Substitutions in a minibinder against a Burkholderiales polyketide cyclase family protein

The target is a polyketide cyclase / dehydrase and lipid transport protein from Burkholderiales.

Target sequence: MAYFSHSILLNVGADKAWDALRDVGNLHTRLVRGFVVECEFDGSARLLTFANGVRTTERIVAISESNRRVSWSAISERIAHHNASAQVVPEGPGSCRFIWSVDVLPDSIAPSIEAMVQAGLQSIKLTLEQEGAV

Starting binder: SDDERAEMKKALIEMIEEQIELVEEIYKNATNDEDKEALEKIYQRLRDILKDLKSGDKDDREELEAILRELLLFKFQLHAMPIYSSDD

Here is the predicted structure of the unmutated complex.
Amino acid sequence: MAYFSHSILLNVGADKAWDALRDVGNLHTRLVRGFVVECEFDGSARLLTFANGVRTTERIVAISESNRRVSWSAISERIAHHNASAQVVPEGPGSCRFIWSVDVLPDSIAPSIEAMVQAGLQSIKLTLEQEGAV
Amino acid sequence: SDDERAEMKKALIEMIEEQIELVEEIYKNATNDEDKEALEKIYQRLRDILKDLKSGDKDDREELEAILRELLLFKFQLHAMPIYSSDD
Repeated sequence: MAYFSHSILLNVGADKAWDALRDVGNLHTRLVRGFVVECEFDGSARLLTFANGVRTTERIVAISESNRRVSWSAISERIAHHNASAQVVPEGPGSCRFIWSVDVLPDSIAPSIEAMVQAGLQSIKLTLEQEGAV
Repeated sequence: SDDERAEMKKALIEMIEEQIELVEEIYKNATNDEDKEALEKIYQRLRDILKDLKSGDKDDREELEAILRELLLFKFQLHAMPIYSSDD
């Protein structure tokens, strides 16, 4: 059973980061610009197209306004179980911490998923701290 | 600042060198032509970026950030292959 959690400090306010995170059908423009190039959201699941053409399905499990938290499950033949969450925690008027946590099986894919999360956190920072993000 | 750009450039070079090693490792075990072709393209692009960084041709902040975005995408691609690889 593999679990990991990583976070990154964002130099934007928590409300700005949350507004982007909770808009789950528009992550490709608001959260991870250039990393995901297409997102088709049907109200419960999102089909993502990454810049390399890989397509994945993620079921949205929960959106909690009070906790500023979204959770989802990635679906693939090589993933026996996946639950991930992202949470925004204020750390001052102009900064927040973006926390990404994952439970995954089998343990053998955890290092790869962890590396993908770490790359994603950096992409989120670049996207949200870019000029023109509100 | 000049110090921040120098540190970013050093970090990018280290990322590239790590990714080149990862590409070589994955390539040894690749069995389908689509994965091999993708790895060859990433490898060549990494070598080209490394050359540009070491020669000083890519040195301003916007260029270094664009390189970082590209390397983050490569990191994702290289780690996604064992999970999402398709043999259609």

All structures and binding outcomes here are computed predictions, and none has been measured.

Variant 1 makes I83V in helix 3 of the starting binder, the first parent. I83 lies against target I79, S112 and I113, with a backbone hydrogen bond to S76. If I83V is made, binding is likely to be far poorer. No reliable pose emerges, so contacts cannot explain the loss.

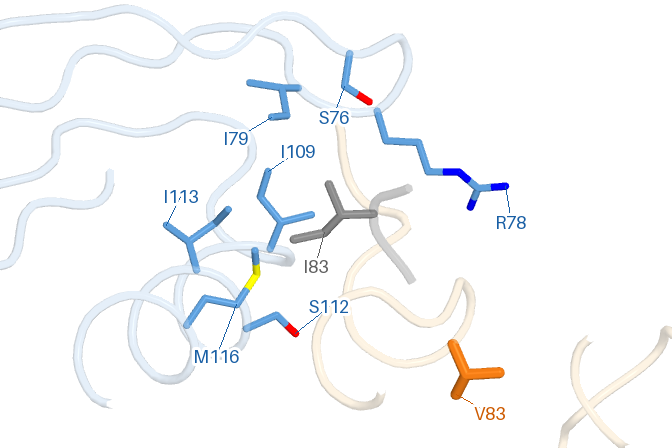
I83V laid onto the parent's pose, with the old side chain gray, the new one orange, and target residues including I79, S112 and I113 blue. The close-ups each come from a single predicted structure, whose polar contacts are dashed; the discussion ignores those that don't recur across predictions.

Variant 2 combines F76I and I83T. Binder F76, also in helix 3, meets target F35, F50 and M116, while I83 meets target S76, I79, S112 and I113. This binder is predicted to stick far less well than the parent. Its placement is uncertain. Both substitutions remove nonpolar surface, which may matter, but their effects cannot be separated.

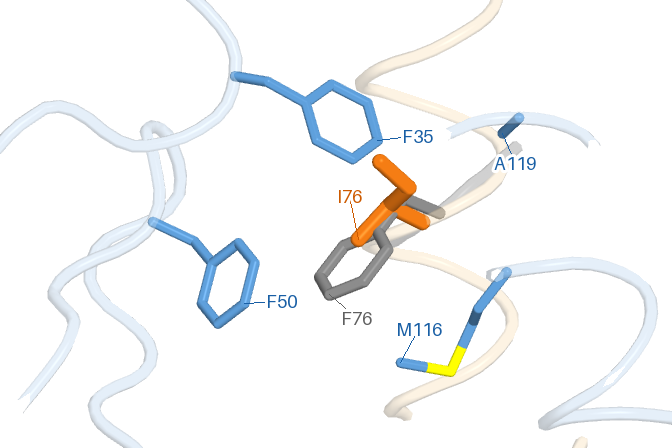
F76I laid onto the parent's pose, with target F35, F50, M116 and A119.

Variant 3 is F76W, enlarging the ring that touches target F35, F50 and M116. In the model, this seems unfavorable to binding. No dependable pose is found; perhaps the indole fits this hydrophobic patch less well than a phenyl ring.

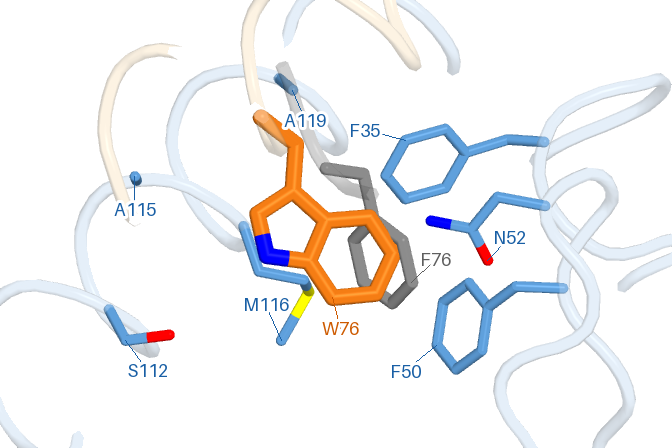
F76W near target F35, F50 and M116.

Variant 4 is Y84F, removing the hydroxyl from a helix 3 ring that rests on target V54, T56, S76 and I79. Predicted affinity goes up. F84 keeps those contacts and adds target M116, and binder A80 now reaches target F50. A plain ring probably suits these largely nonpolar neighbors, since a hydroxyl is costly to bury without a partner. This variant becomes the parent.

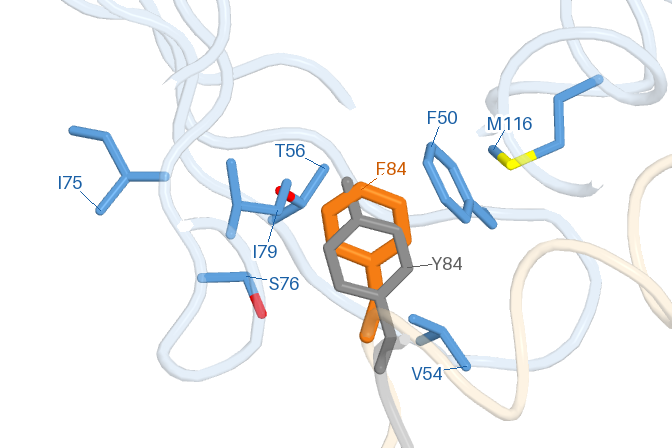
Y84F among target V54, T56, S76, I79 and M116.

Variant 5 is H79N, at a helix 3 histidine touching target S112 and A115. With this substitution, binding is likely to be much poorer. The smaller amide yields no trustworthy pose, leaving the cause unclear, and the parent stays.

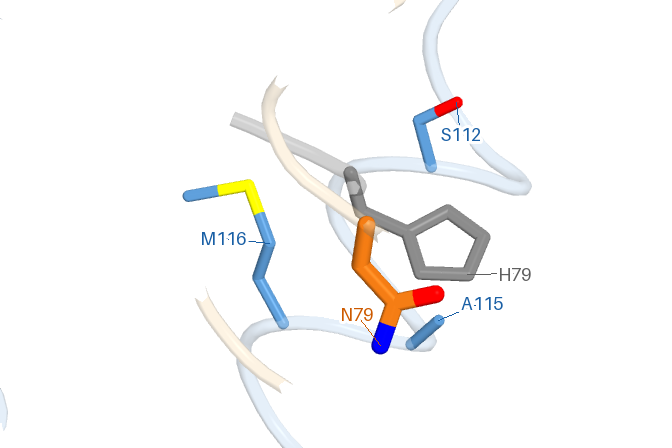
H79N beside target S112, A115 and M116.

Variant 6 pairs E14G with Q77L. Binder E14, in helix 1, has no lasting target contact; Q77, in helix 3, leans on target N52. The binder bearing both is predicted to stick better than the parent. L77 touches target A51 as well as N52, while G14 stays off the interface. Extra nonpolar packing against this target loop is a plausible reason, though neither substitution is isolated. Both are carried forward.

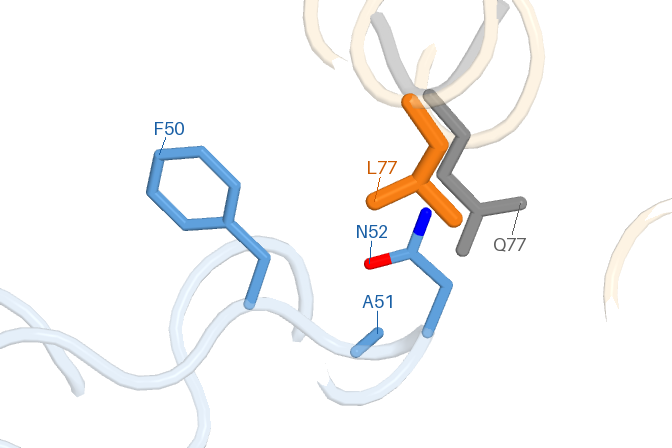
Q77L beside target F50, A51 and N52.

Variant 7 makes L72F and F84Q, both in helix 3. In this parent L72 touches target Q122, and F84 sits among target T56, A74, S76, I79, I113 and M116. The pair seems strongly unfavorable to predicted binding. The binder cannot be placed with confidence. A polar amide may be a poor replacement for the enclosed ring, but added bulk at 72 could also contribute.

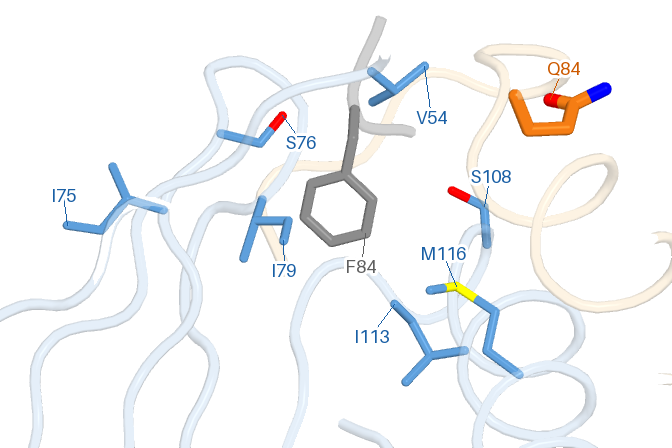
F84Q laid onto the parent's pose, with target S76, I79, I113 and M116.

Variant 8 combines A38M and R69L. Binder A38, in helix 2, makes no stable target contact; R69, in helix 3, lies on target L126 and hydrogen-bonds to Q130. Predicted affinity falls sharply. L69 touches target S123 and L126 but loses the hydrogen bond, and M38 gains nothing. The site may prefer a long polar side chain, although an effect of A38M cannot be excluded.

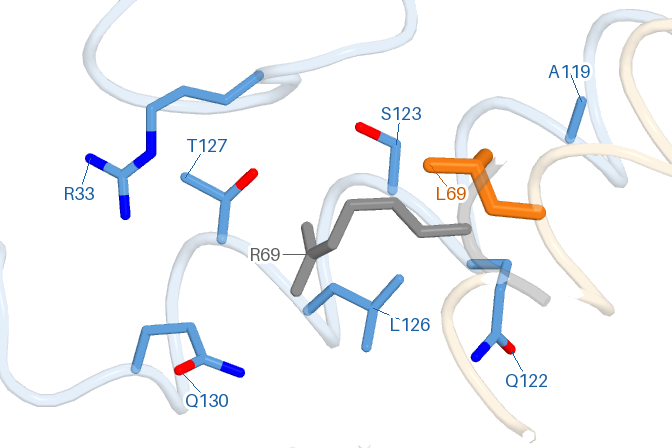
R69L near target S123, L126 and Q130.

Variant 9 is L77H, replacing the leucine against target A51 and N52. If it is made, binding is likely to be far poorer. H77 touches and hydrogen-bonds to target N52 but leaves A51. Binder H79 gains target M116, while A80 loses target F50 and F84 loses target A74 and I113. The new hydrogen bond apparently does not repay the packing lost along the helix.

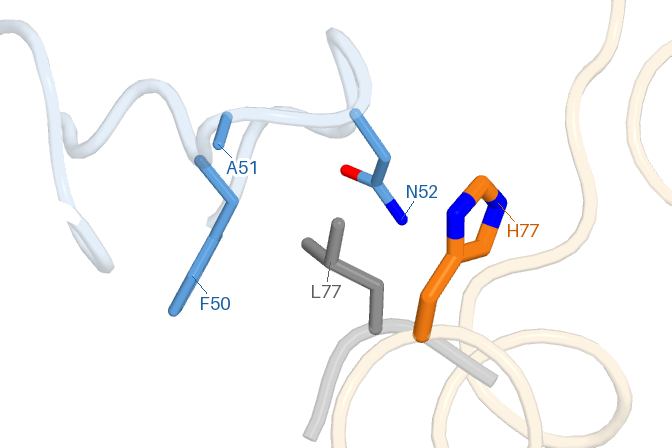
L77H beside target F50, A51 and N52.

Variant 10 is K75E, reversing the charge of a helix 3 residue that rests on target A115 and A119. This binder is expected to stick about as well as the parent. E75 retains only A119. Charge seems to matter little beside these alanines, and the parent keeps K75.

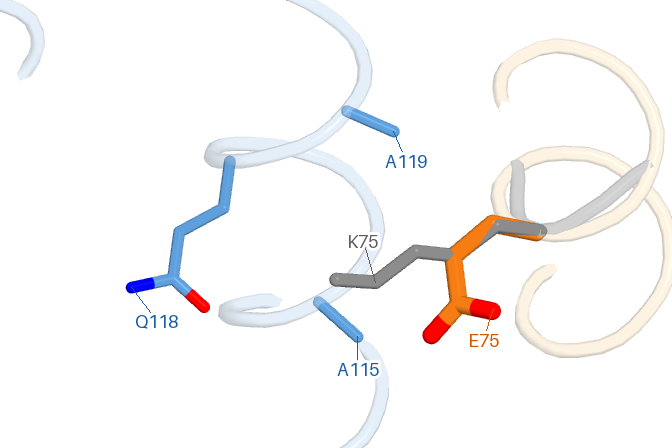
K75E near target A115, Q118 and A119.

Variant 11 makes H79N and P82V in helix 3. Binder H79 touches target S112 and A115, and P82 has a backbone hydrogen bond to target R78. Together they appear favorable to modelled binding. N79 keeps both contacts, hydrogen-bonds to target S112 and reaches M116; V82 retains the backbone bond. Binder L77 gains target F50 and a backbone hydrogen bond to N52, and F84 trades target I113 for F50.

H79N alone fares badly in an earlier parent, so context matters. Replacing proline may let the helix settle so that asparagine fits, but P82V is not tried alone, and the parent has also acquired E14G and Q77L. This variant becomes the parent.

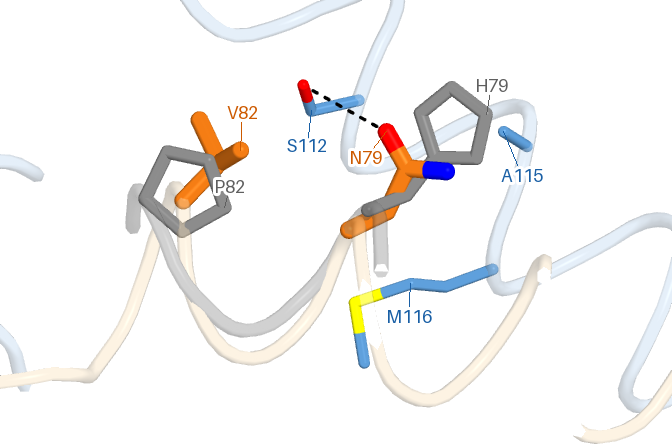
H79N and P82V, with target S112, A115 and M116.

Variant 12 combines L77N and I83V. Binder L77 covers target F50, A51 and N52, and I83 lies against target I79, I109, S112 and I113. Predicted affinity goes down. N77 keeps N52, including the backbone bond, but loses F50 and A51. V83 keeps all its partners; binder L72 gains target F35 and A119, and F76 also gains A119. Lost packing at 77 may be responsible, though valine's earlier result suggests it could share the blame.

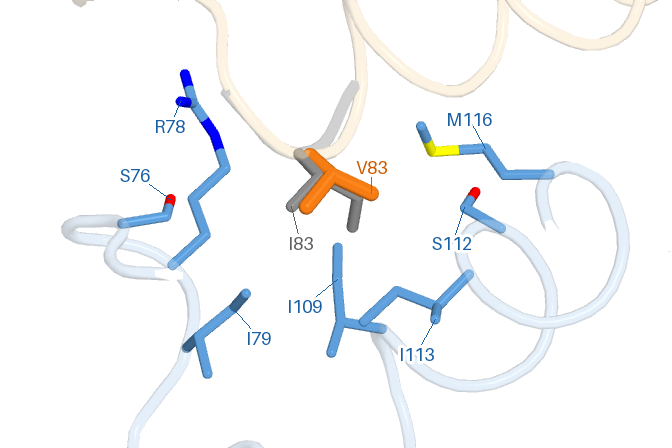
I83V among target S76, I79, I109, S112 and I113.

Variant 13 makes K75R and F84E. Binder K75 touches target A115 and A119, while F84 contacts target F50, T56, A74, S76, I79 and M116. In the model, the pair seems highly unfavorable to binding. No credible pose results. K75R preserves charge, so a carboxylate in the ring's mostly nonpolar site is the likelier cause, though it is not isolated.

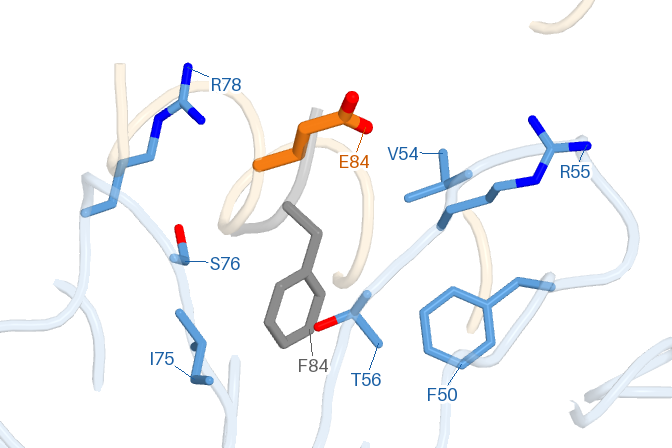
F84E laid onto the parent's pose, with target F50, V54, T56 and S76.

Variant 14 is R47K, at a helix 2 position without a persistent target contact. Predicted affinity is essentially flat. K47 also stays clear of the target and keeps the positive charge, which probably explains the result. It is not carried forward.

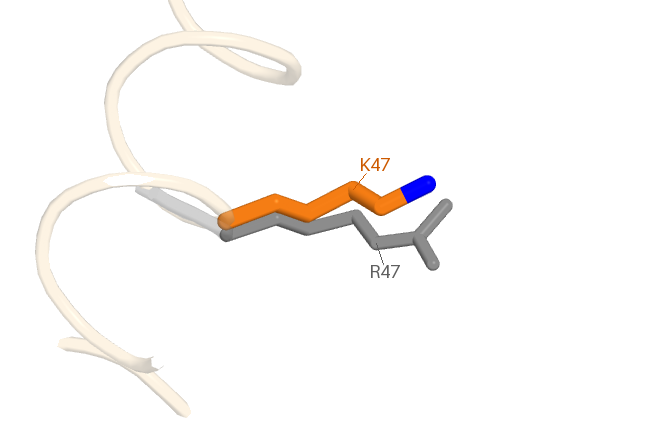
R47K, with no target residue close enough to draw.

Variant 15 is F76V, shrinking the side chain against target F35, F50 and M116. With valine here, binding is likely to be much poorer. V76 retains F35 and F50 but loses M116. Binder F84 loses target I79, although L72 gains target F35 and A119. Valine is probably too short to span the patch; since tryptophan also does poorly, fit seems to count for more than bulk.

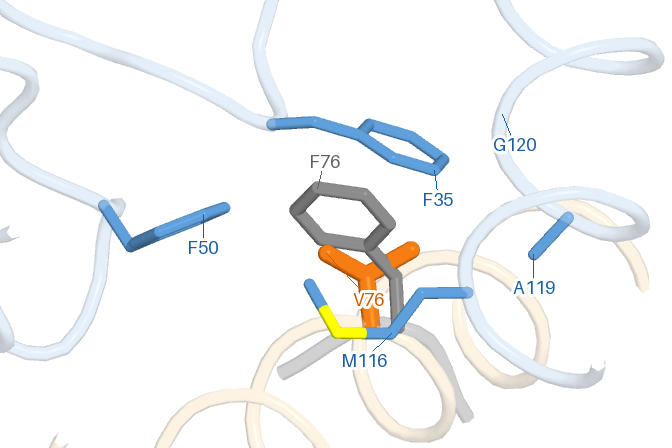
F76V near target F35, F50 and M116.

Variant 16 is D88N, neutralizing the side chain of the binder's last residue, which lies in a loop with no regular target contact. This binder is predicted to stick about as well as the parent. N88 finds no partner either, so the charge seems dispensable. The parent is unchanged.

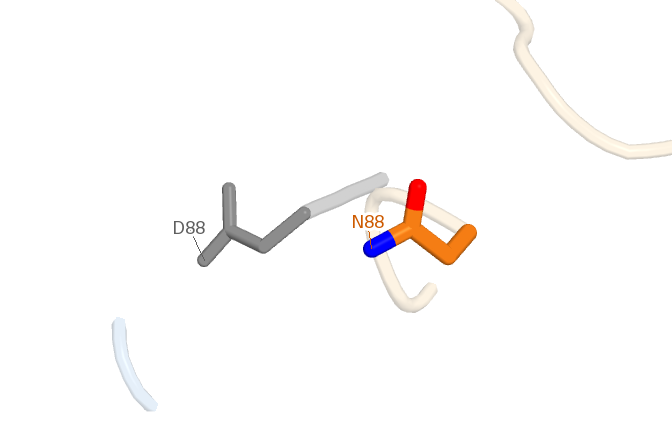
D88N with the parent laid onto the variant's pose, and no target residue near enough to draw.

Variant 17 pairs R69W with A80M in helix 3. Binder R69 now touches only target L126, and A80 sits against target F50 and M116. The pair appears strongly unfavorable to computed binding. W69 keeps L126 and M80 adds target V54. Binder L72 gains target A119 and F84 gains target R78, but L77 loses target F50 and its backbone bond to N52, and V82 loses its bond to target R78. Methionine may wedge the helix away from these loops, though tryptophan could also be at fault.

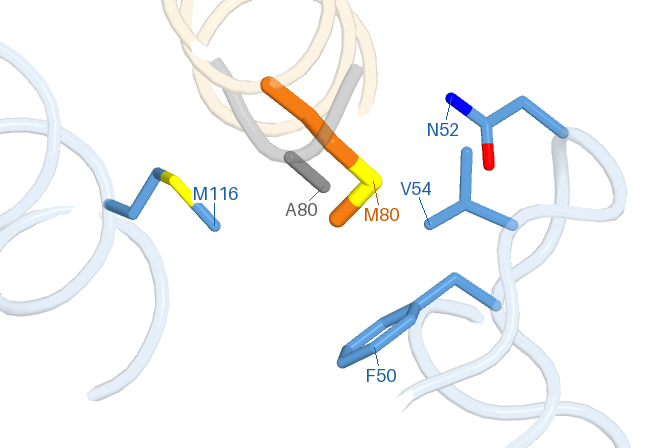
A80M among target F50, N52, V54 and M116.

Variant 18 makes L72M and L77I. Binder L72 touches target Q122, and L77 lies across target F50, A51 and N52. Predicted affinity stays about level. M72 adds target A119, I77 loses F50 but keeps the backbone bond to N52, and binder F76 gains target A119 and G120. These hydrophobic exchanges may offset each other, and neither is kept.

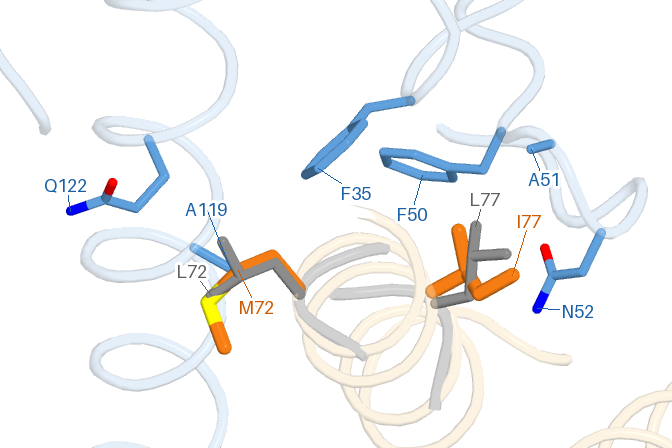
L77I and L72M, with target F50, A51, N52, A119 and Q122.

The best design is variant 11, carrying E14G, Q77L, H79N, P82V and Y84F. It is predicted to bind far better than the starting binder, with a confidently modelled interface.

Final sequence: SDDERAEMKKALIGMIEEQIELVEEIYKNATNDEDKEALEKIYQRLRDILKDLKSGDKDDREELEAILRELLLFKFLLNAMVIFSSDD

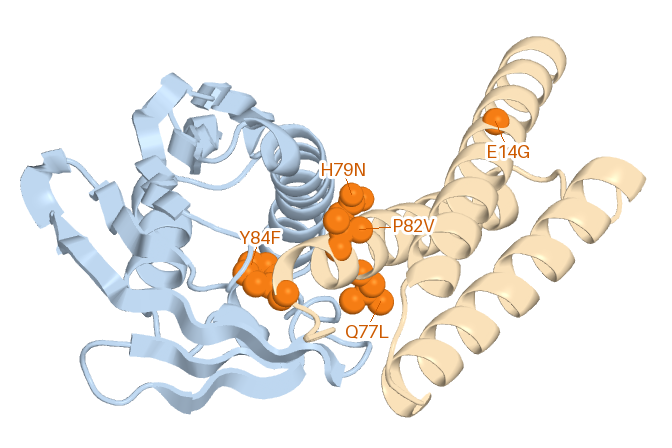
The final complex, with the target pale blue, the binder pale orange, and side chains that differ from the start as orange spheres.

The predictions favor a binder whose helix 3 lays a closely fitted hydrophobic face over target F35, F50, I79 and M116. On the binder, they favor phenylalanine at 76 and 84, isoleucine at 83, an aliphatic residue such as leucine at 77, and probably a small residue at 80 and arginine at 69. Asparagine at 79, bonded to target S112, is favored only in the setting that includes V82 and L77. Backbone hydrogen bonds to target N52, S76 and R78 border this face, along with a salt bridge from binder D87 to target R78.

Binder positions 47, 75 and 88 tolerate the single substitutions tried, and methionine at 72 is tolerated alongside I77. The predictions argue against resizing F76, shortening I83, placing polar or charged side chains at 77 or 84, and adding bulk at 69 and 80 together.